User: The target is an antibiotic biosynthesis monooxygenase from Halobacteriaceae.

Target sequence: MIVVQNRFEIAPGYEEAFVERFSERRGEVESQPGFHHFQLLSPATEDTETFVSMSYWDSLSAYQAWTESEAFERAHDRDAPREMFESHPTLEIHEVELEAGRFTTDA

Starting binder sequence: MKTIEEYEKALAKLLRSLDPKDPESRKKIKAFGIDFARFAFKNGYSYADINQVARNVGRMLGDDYFKYFNLFSYFIIMARIALYELRHQ

A model of the two together, with the target as the first chain:
Amino acid sequence: MIVVQNRFEIAPGYEEAFVERFSERRGEVESQPGFHHFQLLSPATEDTETFVSMSYWDSLSAYQAWTESEAFERAHDRDAPREMFESHPTLEIHEVELEAGRFTTDA
Amino acid sequence: MKTIEEYEKALAKLLRSLDPKDPESRKKIKAFGIDFARFAFKNGYSYADINQVARNVGRMLGDDYFKYFNLFSYFIIMARIALYELRHQ
């Protein structure tokens, strides 16, 4: 299982608009082959400045197929204000080496 | 191309030459991403350097950033995957 992280530097005043755009997009990804789970993380402390999207996939191949799909294009087809992003998102991809506990989204 | 700055300029220029709605655009971006990954592997650049290229090219695009956002993101993904594959041959 892999986790794909996109780290976003969001301009002040755009935080709620940014989260809302992700709420509108998630339906496309949830139907994809090999999709496992999604989380959108917001800053929790004053010295934490980035938002992070966490998507979990069965394999790197499953993630790559998603990025090549028409569903991906539709999910990313909405304009955002240029000023919302302070930089292009940072992409990080990790393998899950250990997993314990449960997700807290009871919730 | 011999420097990371030359690749950055070439990517911005390539993106602006493409129609984001044309399926051929993604093929060209994928090919460019694979070519960049070979350059990065040969010269010892990291995955973090690919993210820095993204930040620099994003600034170069200016008002065009959103028009090319999906193609640009696709470059990063393809370059990242291609670099991974080169390191694990």

Reply: Every structure described here, and every gain, loss or lack of change, is computed rather than measured.

User: What does the binder mutation I76N do?

Reply: I76N is predicted to be harmless, with no gain, so the starting design stays. In the binder's helix 4, I76 rests against the target's H88 and L91, while asparagine reaches only L91. Nearby, the binder's R80 moves its hydrogen bond from the backbone of target I93 to that of L91.

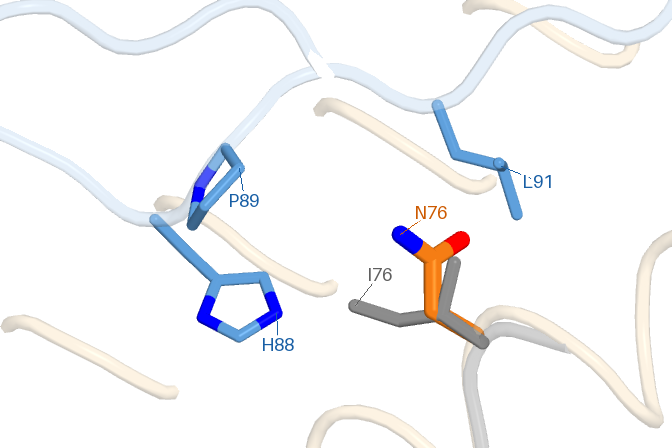
I76N beside target H88, P89 and L91, with the old side chain in gray, the new one in orange and target residues in blue. In every panel, a dashed line is a polar contact in that particular model; the description keeps to bonds found in a majority of the models.

User: What about F66G?

Reply: Computed binding goes up, and this mutant becomes the best design so far. F66, in helix 4, lies against target A80, P81, R82 and F85. Glycine trades that packing for a backbone-to-backbone hydrogen bond with A80. Binder Y65 and F69 now reach target F85, and F69 also meets A80, although binder N51 loses its contacts and Y74 its hydrogen bond. Removing the ring probably lets this target loop settle closer.

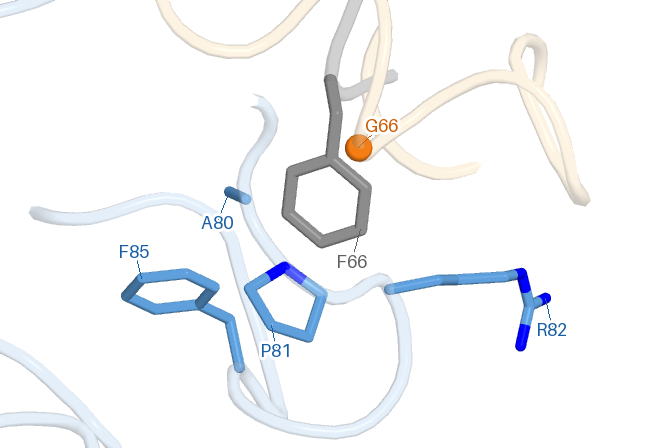
F66G with target A80, P81, R82 and F85.

User: And I76N on top of F66G?

Reply: Here I76N is predicted to be helpful, and it is carried forward. Asparagine again keeps target L91 and gives up H88. This time, binder N51 regains its packing on target T90 and its hydrogen bond to the L91 backbone, and binder R55 bonds to T90. The benefit may come through these neighbors, which would explain why it depends on the background.

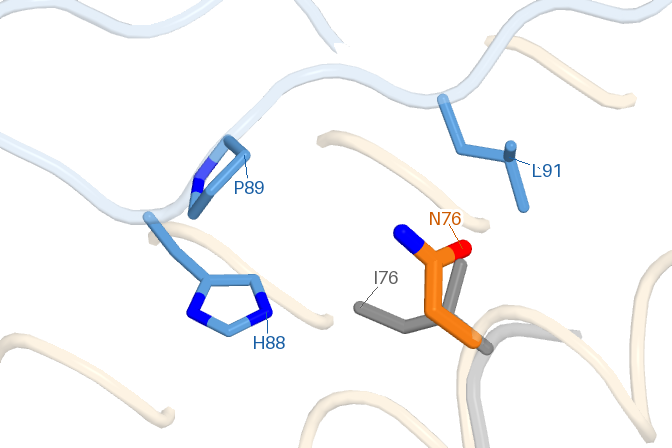
I76N with target H88, P89 and L91.

User: How does E85T fare?

Reply: Predicted affinity is about the same, so it is not kept. Binder E85, in helix 4, only grazes target Q64, and threonine makes no lasting contact, so there seems little to lose.

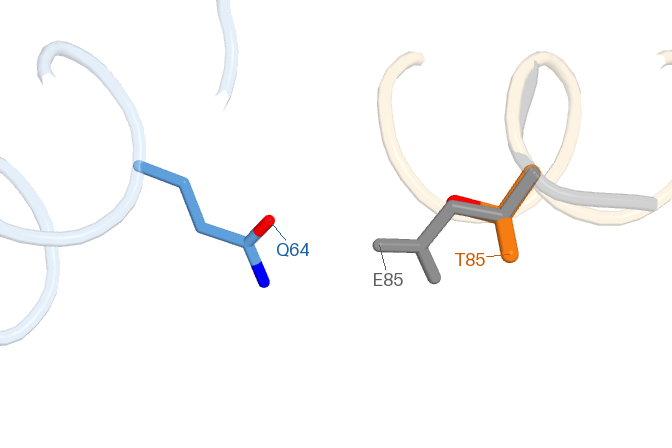
E85T near target Q64.

User: What happens with R55W?

Reply: Computed binding goes down sharply, and R55 stays. This helix 3 arginine hydrogen-bonds to target T90, whereas tryptophan lies across target E86, S87 and H88. The salt bridge from binder D63 to target R82 also disappears, as does the packing of binder Y65 on H88. The bulky ring may disturb the way the whole loop sits.

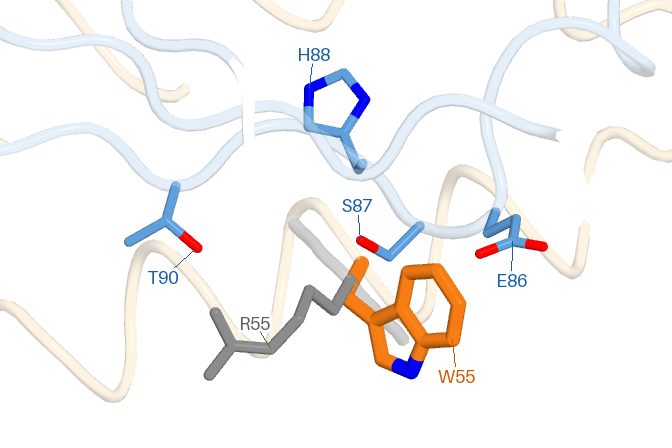
R55W with target E86, S87, H88 and T90.

User: What does E85K do?

Reply: It is predicted to be harmless but brings no advantage, so E85 remains. Lysine turns a glancing contact with target Q64 into a hydrogen bond. Since acidic, neutral and basic side chains fare alike, charge appears unimportant here.

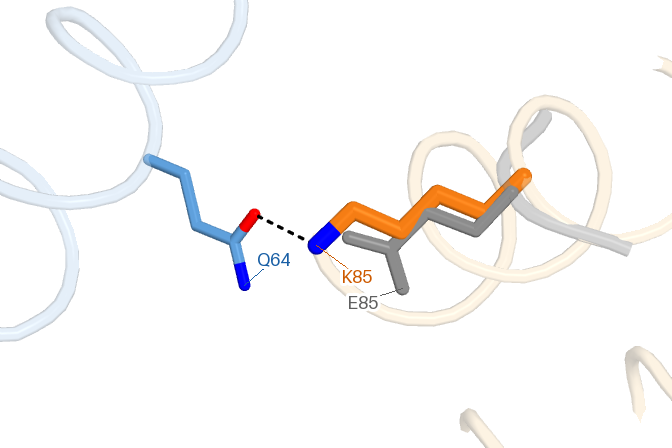
E85K near target Q64.

User: How about N51Y?

Reply: Predicted affinity is much lower, and the mutant is set aside. Like the asparagine in helix 3, tyrosine touches target T90 and L91 and hydrogen-bonds to the L91 backbone. Binder N76 loses contact with L91, while binder I81 gains target L60. These modest shifts do not readily explain so large a drop, though the ring may be too big for the site.

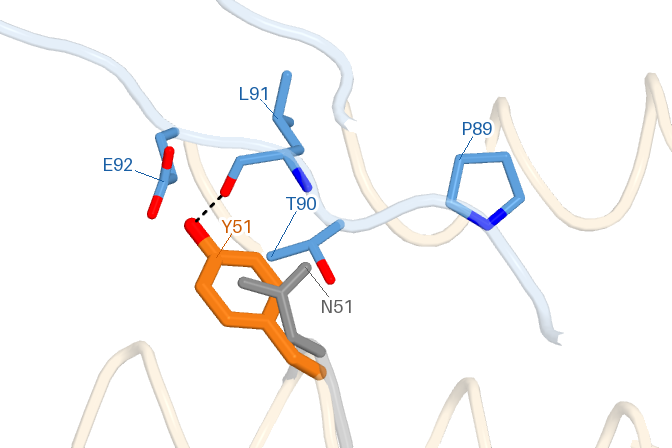
N51Y with target P89, T90, L91 and E92.

User: And N51I?

Reply: N51I is predicted to be very harmful, so N51 stays. Isoleucine still touches target T90, but has no polar group for the L91 backbone and no longer packs against L91. Binder N76 again loses L91 too. The missing hydrogen bond may matter, but tyrosine keeps one and also fares badly.

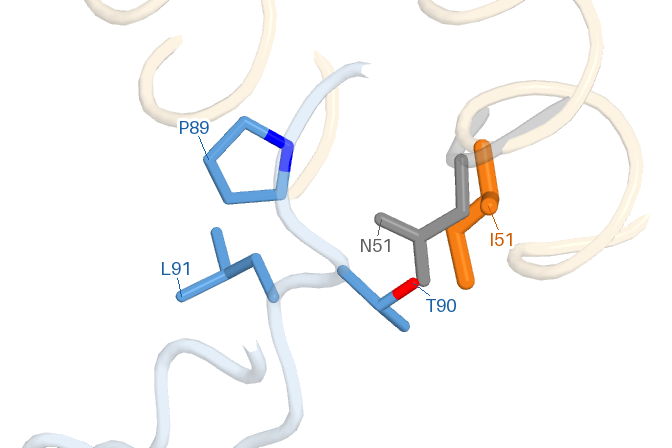
N51I with target P89, T90 and L91.

User: What is the effect of F72Y in the binder?

Reply: Computed binding goes down, and the mutation is dropped. Either ring at this helix 4 position leans on target H88, so the contacts give no clear cause. The added hydroxyl may bring bulk or polarity that the spot accommodates poorly.

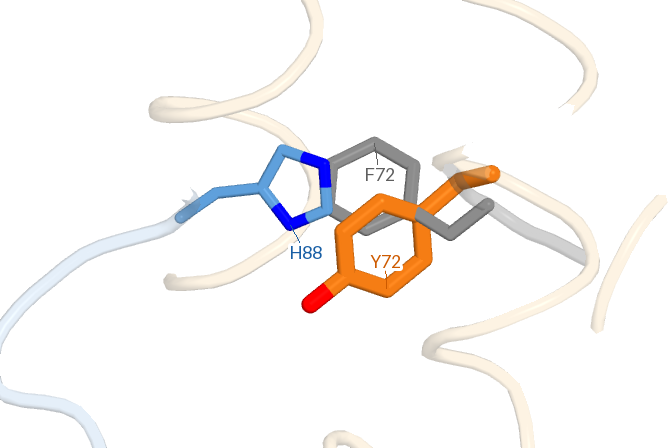
F72Y beside target H88.

User: What about M78H?

Reply: Predicted affinity is lower, so M78 remains in helix 4. Methionine only brushes target T67 and E68, while histidine sits against E68. Binder Y74 gains contact with target F72, but hydrogen bonds are lost from binder R26 to the target's T67 backbone and from binder S73 to target H88. Those losses plausibly outweigh the new packing.

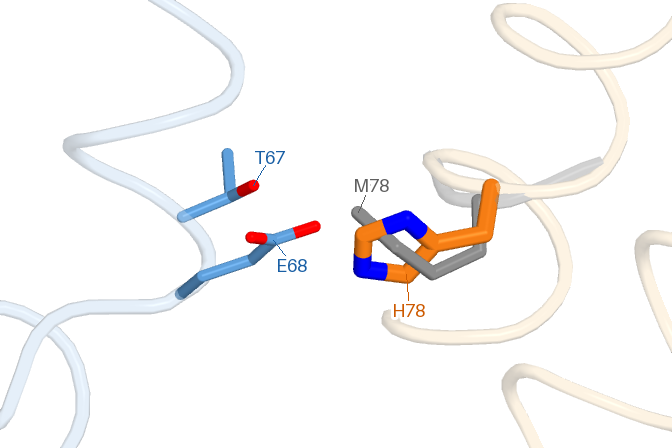
M78H with target T67 and E68.

User: How does N51L fare?

Reply: Computed binding goes down steeply, and N51 is retained. Leucine keeps only target T90, losing the packing and hydrogen bond at L91, and binder N76 lets go of L91 as well. Leucine is close to asparagine in shape, so the replacements together suggest that this site needs a side chain both compact and polar.

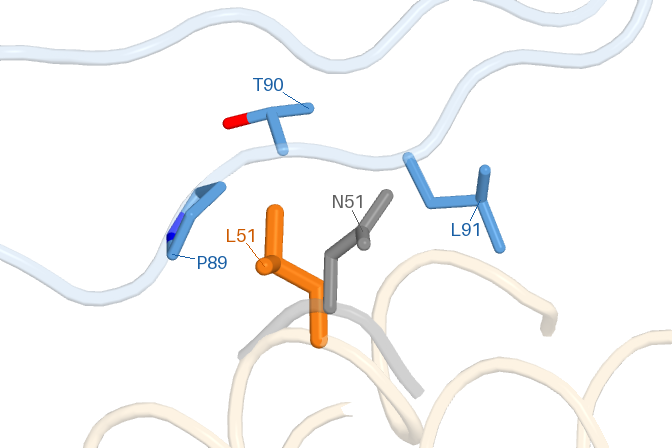
N51L with target P89, T90 and L91.

User: What does Y84W do?

Reply: It is predicted to be harmless, leaving the best design so far as it is. Near the end of helix 4, tyrosine and tryptophan both cover target L60, and either aromatic face seems adequate for that nonpolar side chain.

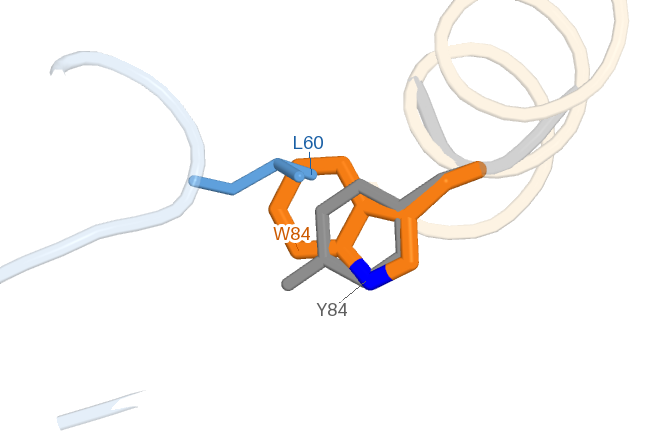
Y84W beside target L60.

User: And K67Q?

Reply: Computed binding holds steady, and K67 stays. Both lysine and glutamine at this helix 4 position only skim target D79, so the positive charge apparently adds little despite the nearby acid.

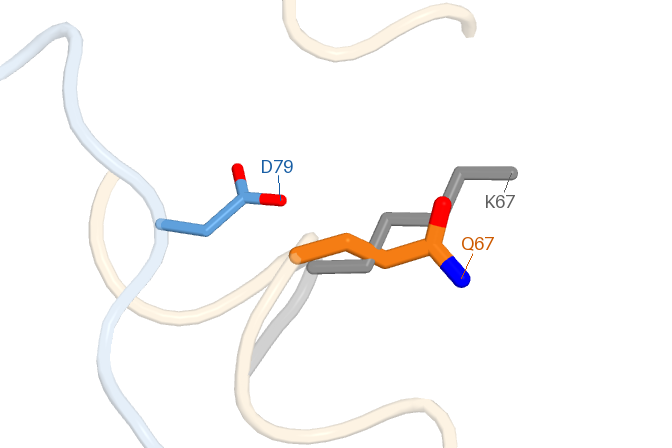
K67Q near target D79.

User: What happens with R16F?

Reply: Predicted affinity is essentially unchanged, and the mutation is not adopted. Neither side chain makes a stable contact with the target from helix 1, which probably explains why such different chemistry is tolerated.

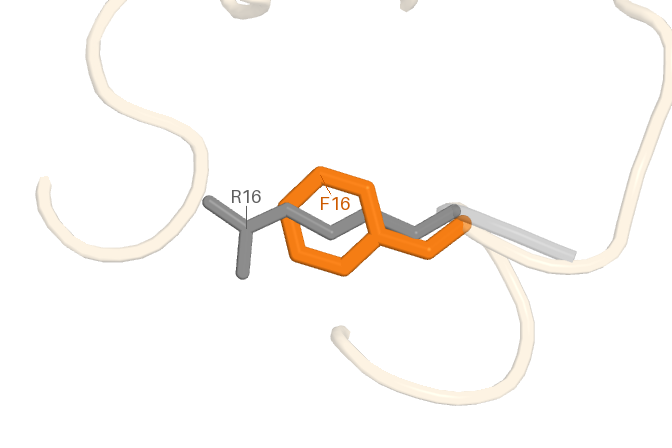
R16F, with no target residue close enough to be drawn.

User: How about Y65H?

Reply: Y65H is predicted to be harmful, so tyrosine remains in helix 4. Y65 rests on target F85 and H88 and hydrogen-bonds to H88. Histidine preserves the H88 interactions but loses F85, while binder D63 adds packing on target R82. The larger, less polar ring seems better able to span F85 and H88.

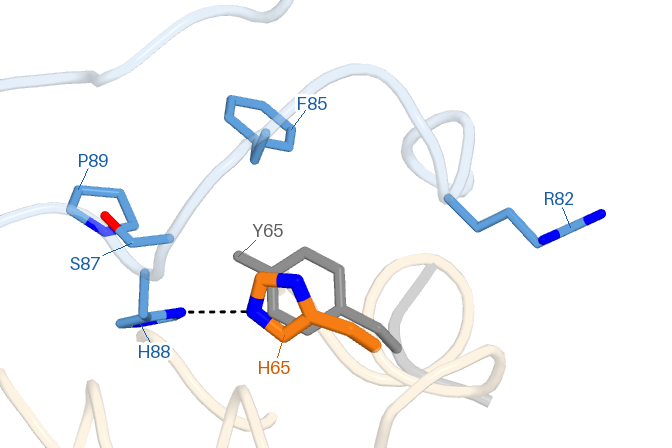
Y65H with target R82, F85, S87, H88 and P89.

User: What is the effect of A54E?

Reply: Computed binding goes down, and A54 is kept. Both residues touch target H88 from helix 3. With glutamate, however, binder N51 loses its packing on target T90 and its bond to the L91 backbone, and binder R55 loses its bond to T90. Binder Y74 gains contacts with target T67 and F72, evidently too little to compensate. The longer, charged side chain may push helix 3 away from the target strand.

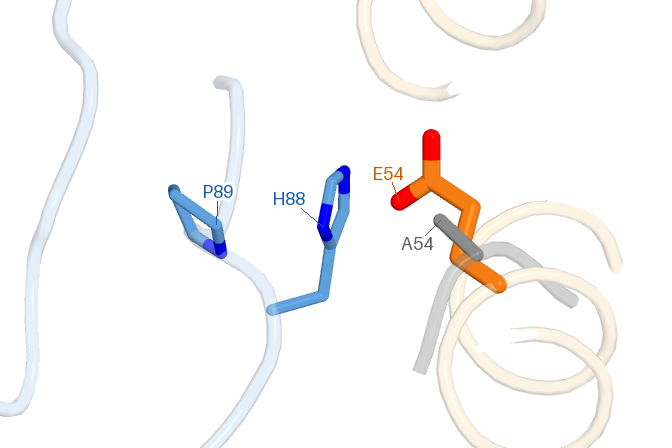
A54E with target H88 and P89.

User: What does R80H do?

Reply: Predicted affinity is higher, and R80H joins F66G and I76N in the best design so far. In helix 4, arginine hydrogen-bonds to the backbone of target L91 and lies along L91 and I93. Histidine keeps the L91 interactions and gives up I93. No new contact explains the gain, but a shorter side chain may sacrifice less flexibility in making that bond.

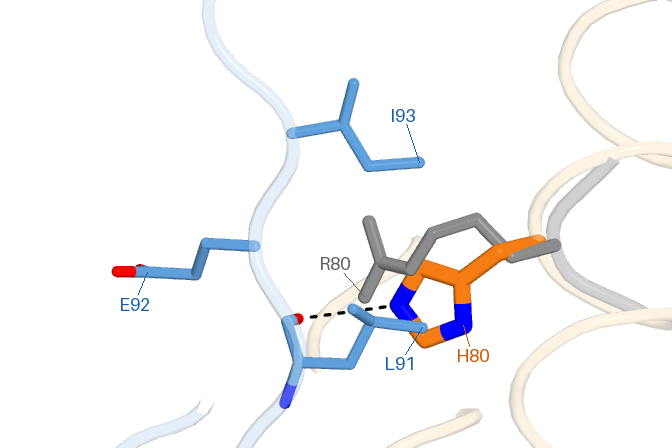
R80H with target L91, E92 and I93.

User: And N70Y?

Reply: It is predicted to be harmless, with no benefit, so N70 stays in helix 4. Asparagine touches target H76 and hydrogen-bonds to the backbones of H76 and R78. Tyrosine packs against both and bonds to target R21 instead, while binder R55 gains contact with target H88. The exchange appears roughly even.

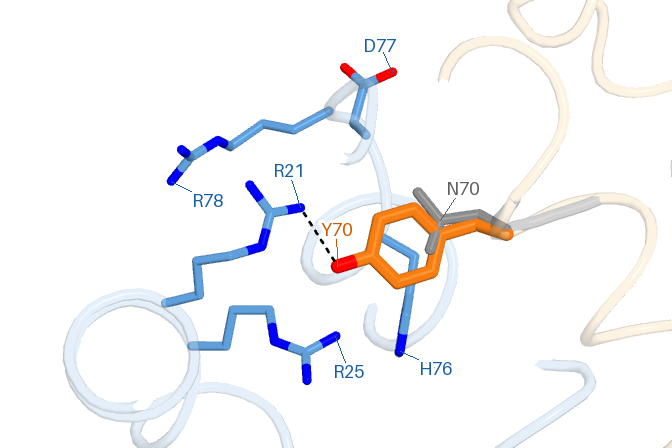
N70Y with target R21, R25, H76, D77 and R78.

User: How does F72L in the binder fare?

Reply: Computed binding goes up, and the mutation is kept. Leucine sits against target H88 as phenylalanine does, and binder R55 now reaches H88 too. Contacts lapse between binder Y65 and target R82 and between binder N76 and target L91, so neither seems essential. Given the result with tyrosine, a smaller nonpolar side chain probably fits better beside H88.

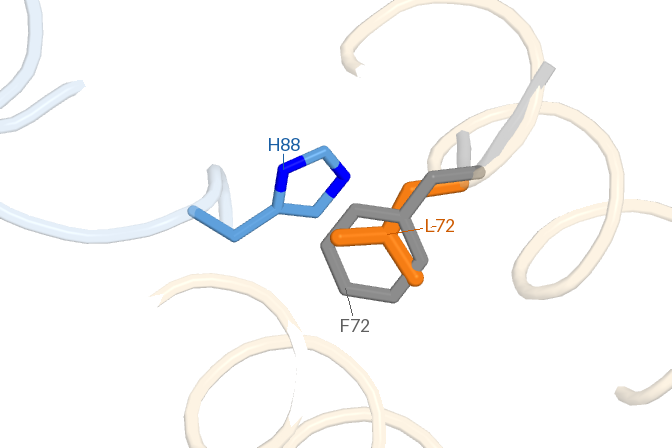
F72L beside target H88.

User: Which design is best overall?

Reply: It is the mutant carrying F66G, F72L, I76N and R80H. Its predicted affinity is much higher than the starting design's, and its interface is modelled with confidence.

Its sequence: MKTIEEYEKALAKLLRSLDPKDPESRKKIKAFGIDFARFAFKNGYSYADINQVARNVGRMLGDDYGKYFNLLSYFNIMAHIALYELRHQ

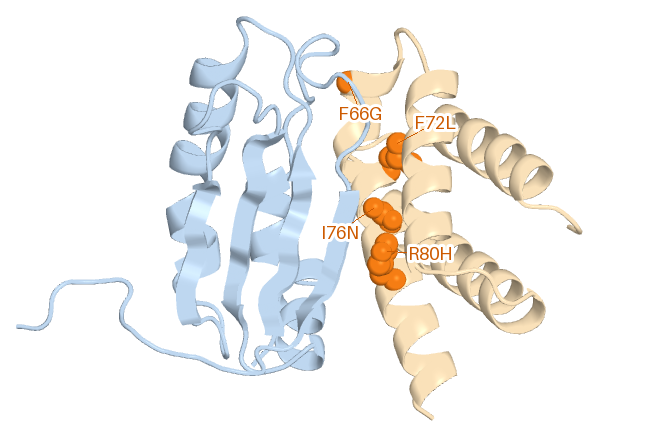
The whole final complex, with the target in pale blue, the binder in pale orange and side chains that differ from the start as orange spheres.

User: What does this target want from a binder?

Reply: The predictions favor a close fit of binder helices 3 and 4 against the target's loop from A80 to P89 and the strand at T90 and L91. Facing the loop, they favor glycine at binder position 66, tyrosine at 65, a small alanine at 54 and leucine at 72. Facing the strand, they favor hydrogen bonds from binder N51, R55 and H80, with asparagine at 76 once G66 is present.

The modelled interface also includes packing by binder F69, I77 and I81, and salt bridges from binder R26, K30 and D63 to target E73, E68 and R82 respectively, though no mutant tests these positions. Binder positions 16, 67, 70, 84 and 85 tolerate the replacements tried.

The predictions argue most strongly against bulky or nonpolar residues at binder position 51 and tryptophan at 55. They also disfavor glutamate at 54, tyrosine at 72 and histidine at 65 or 78.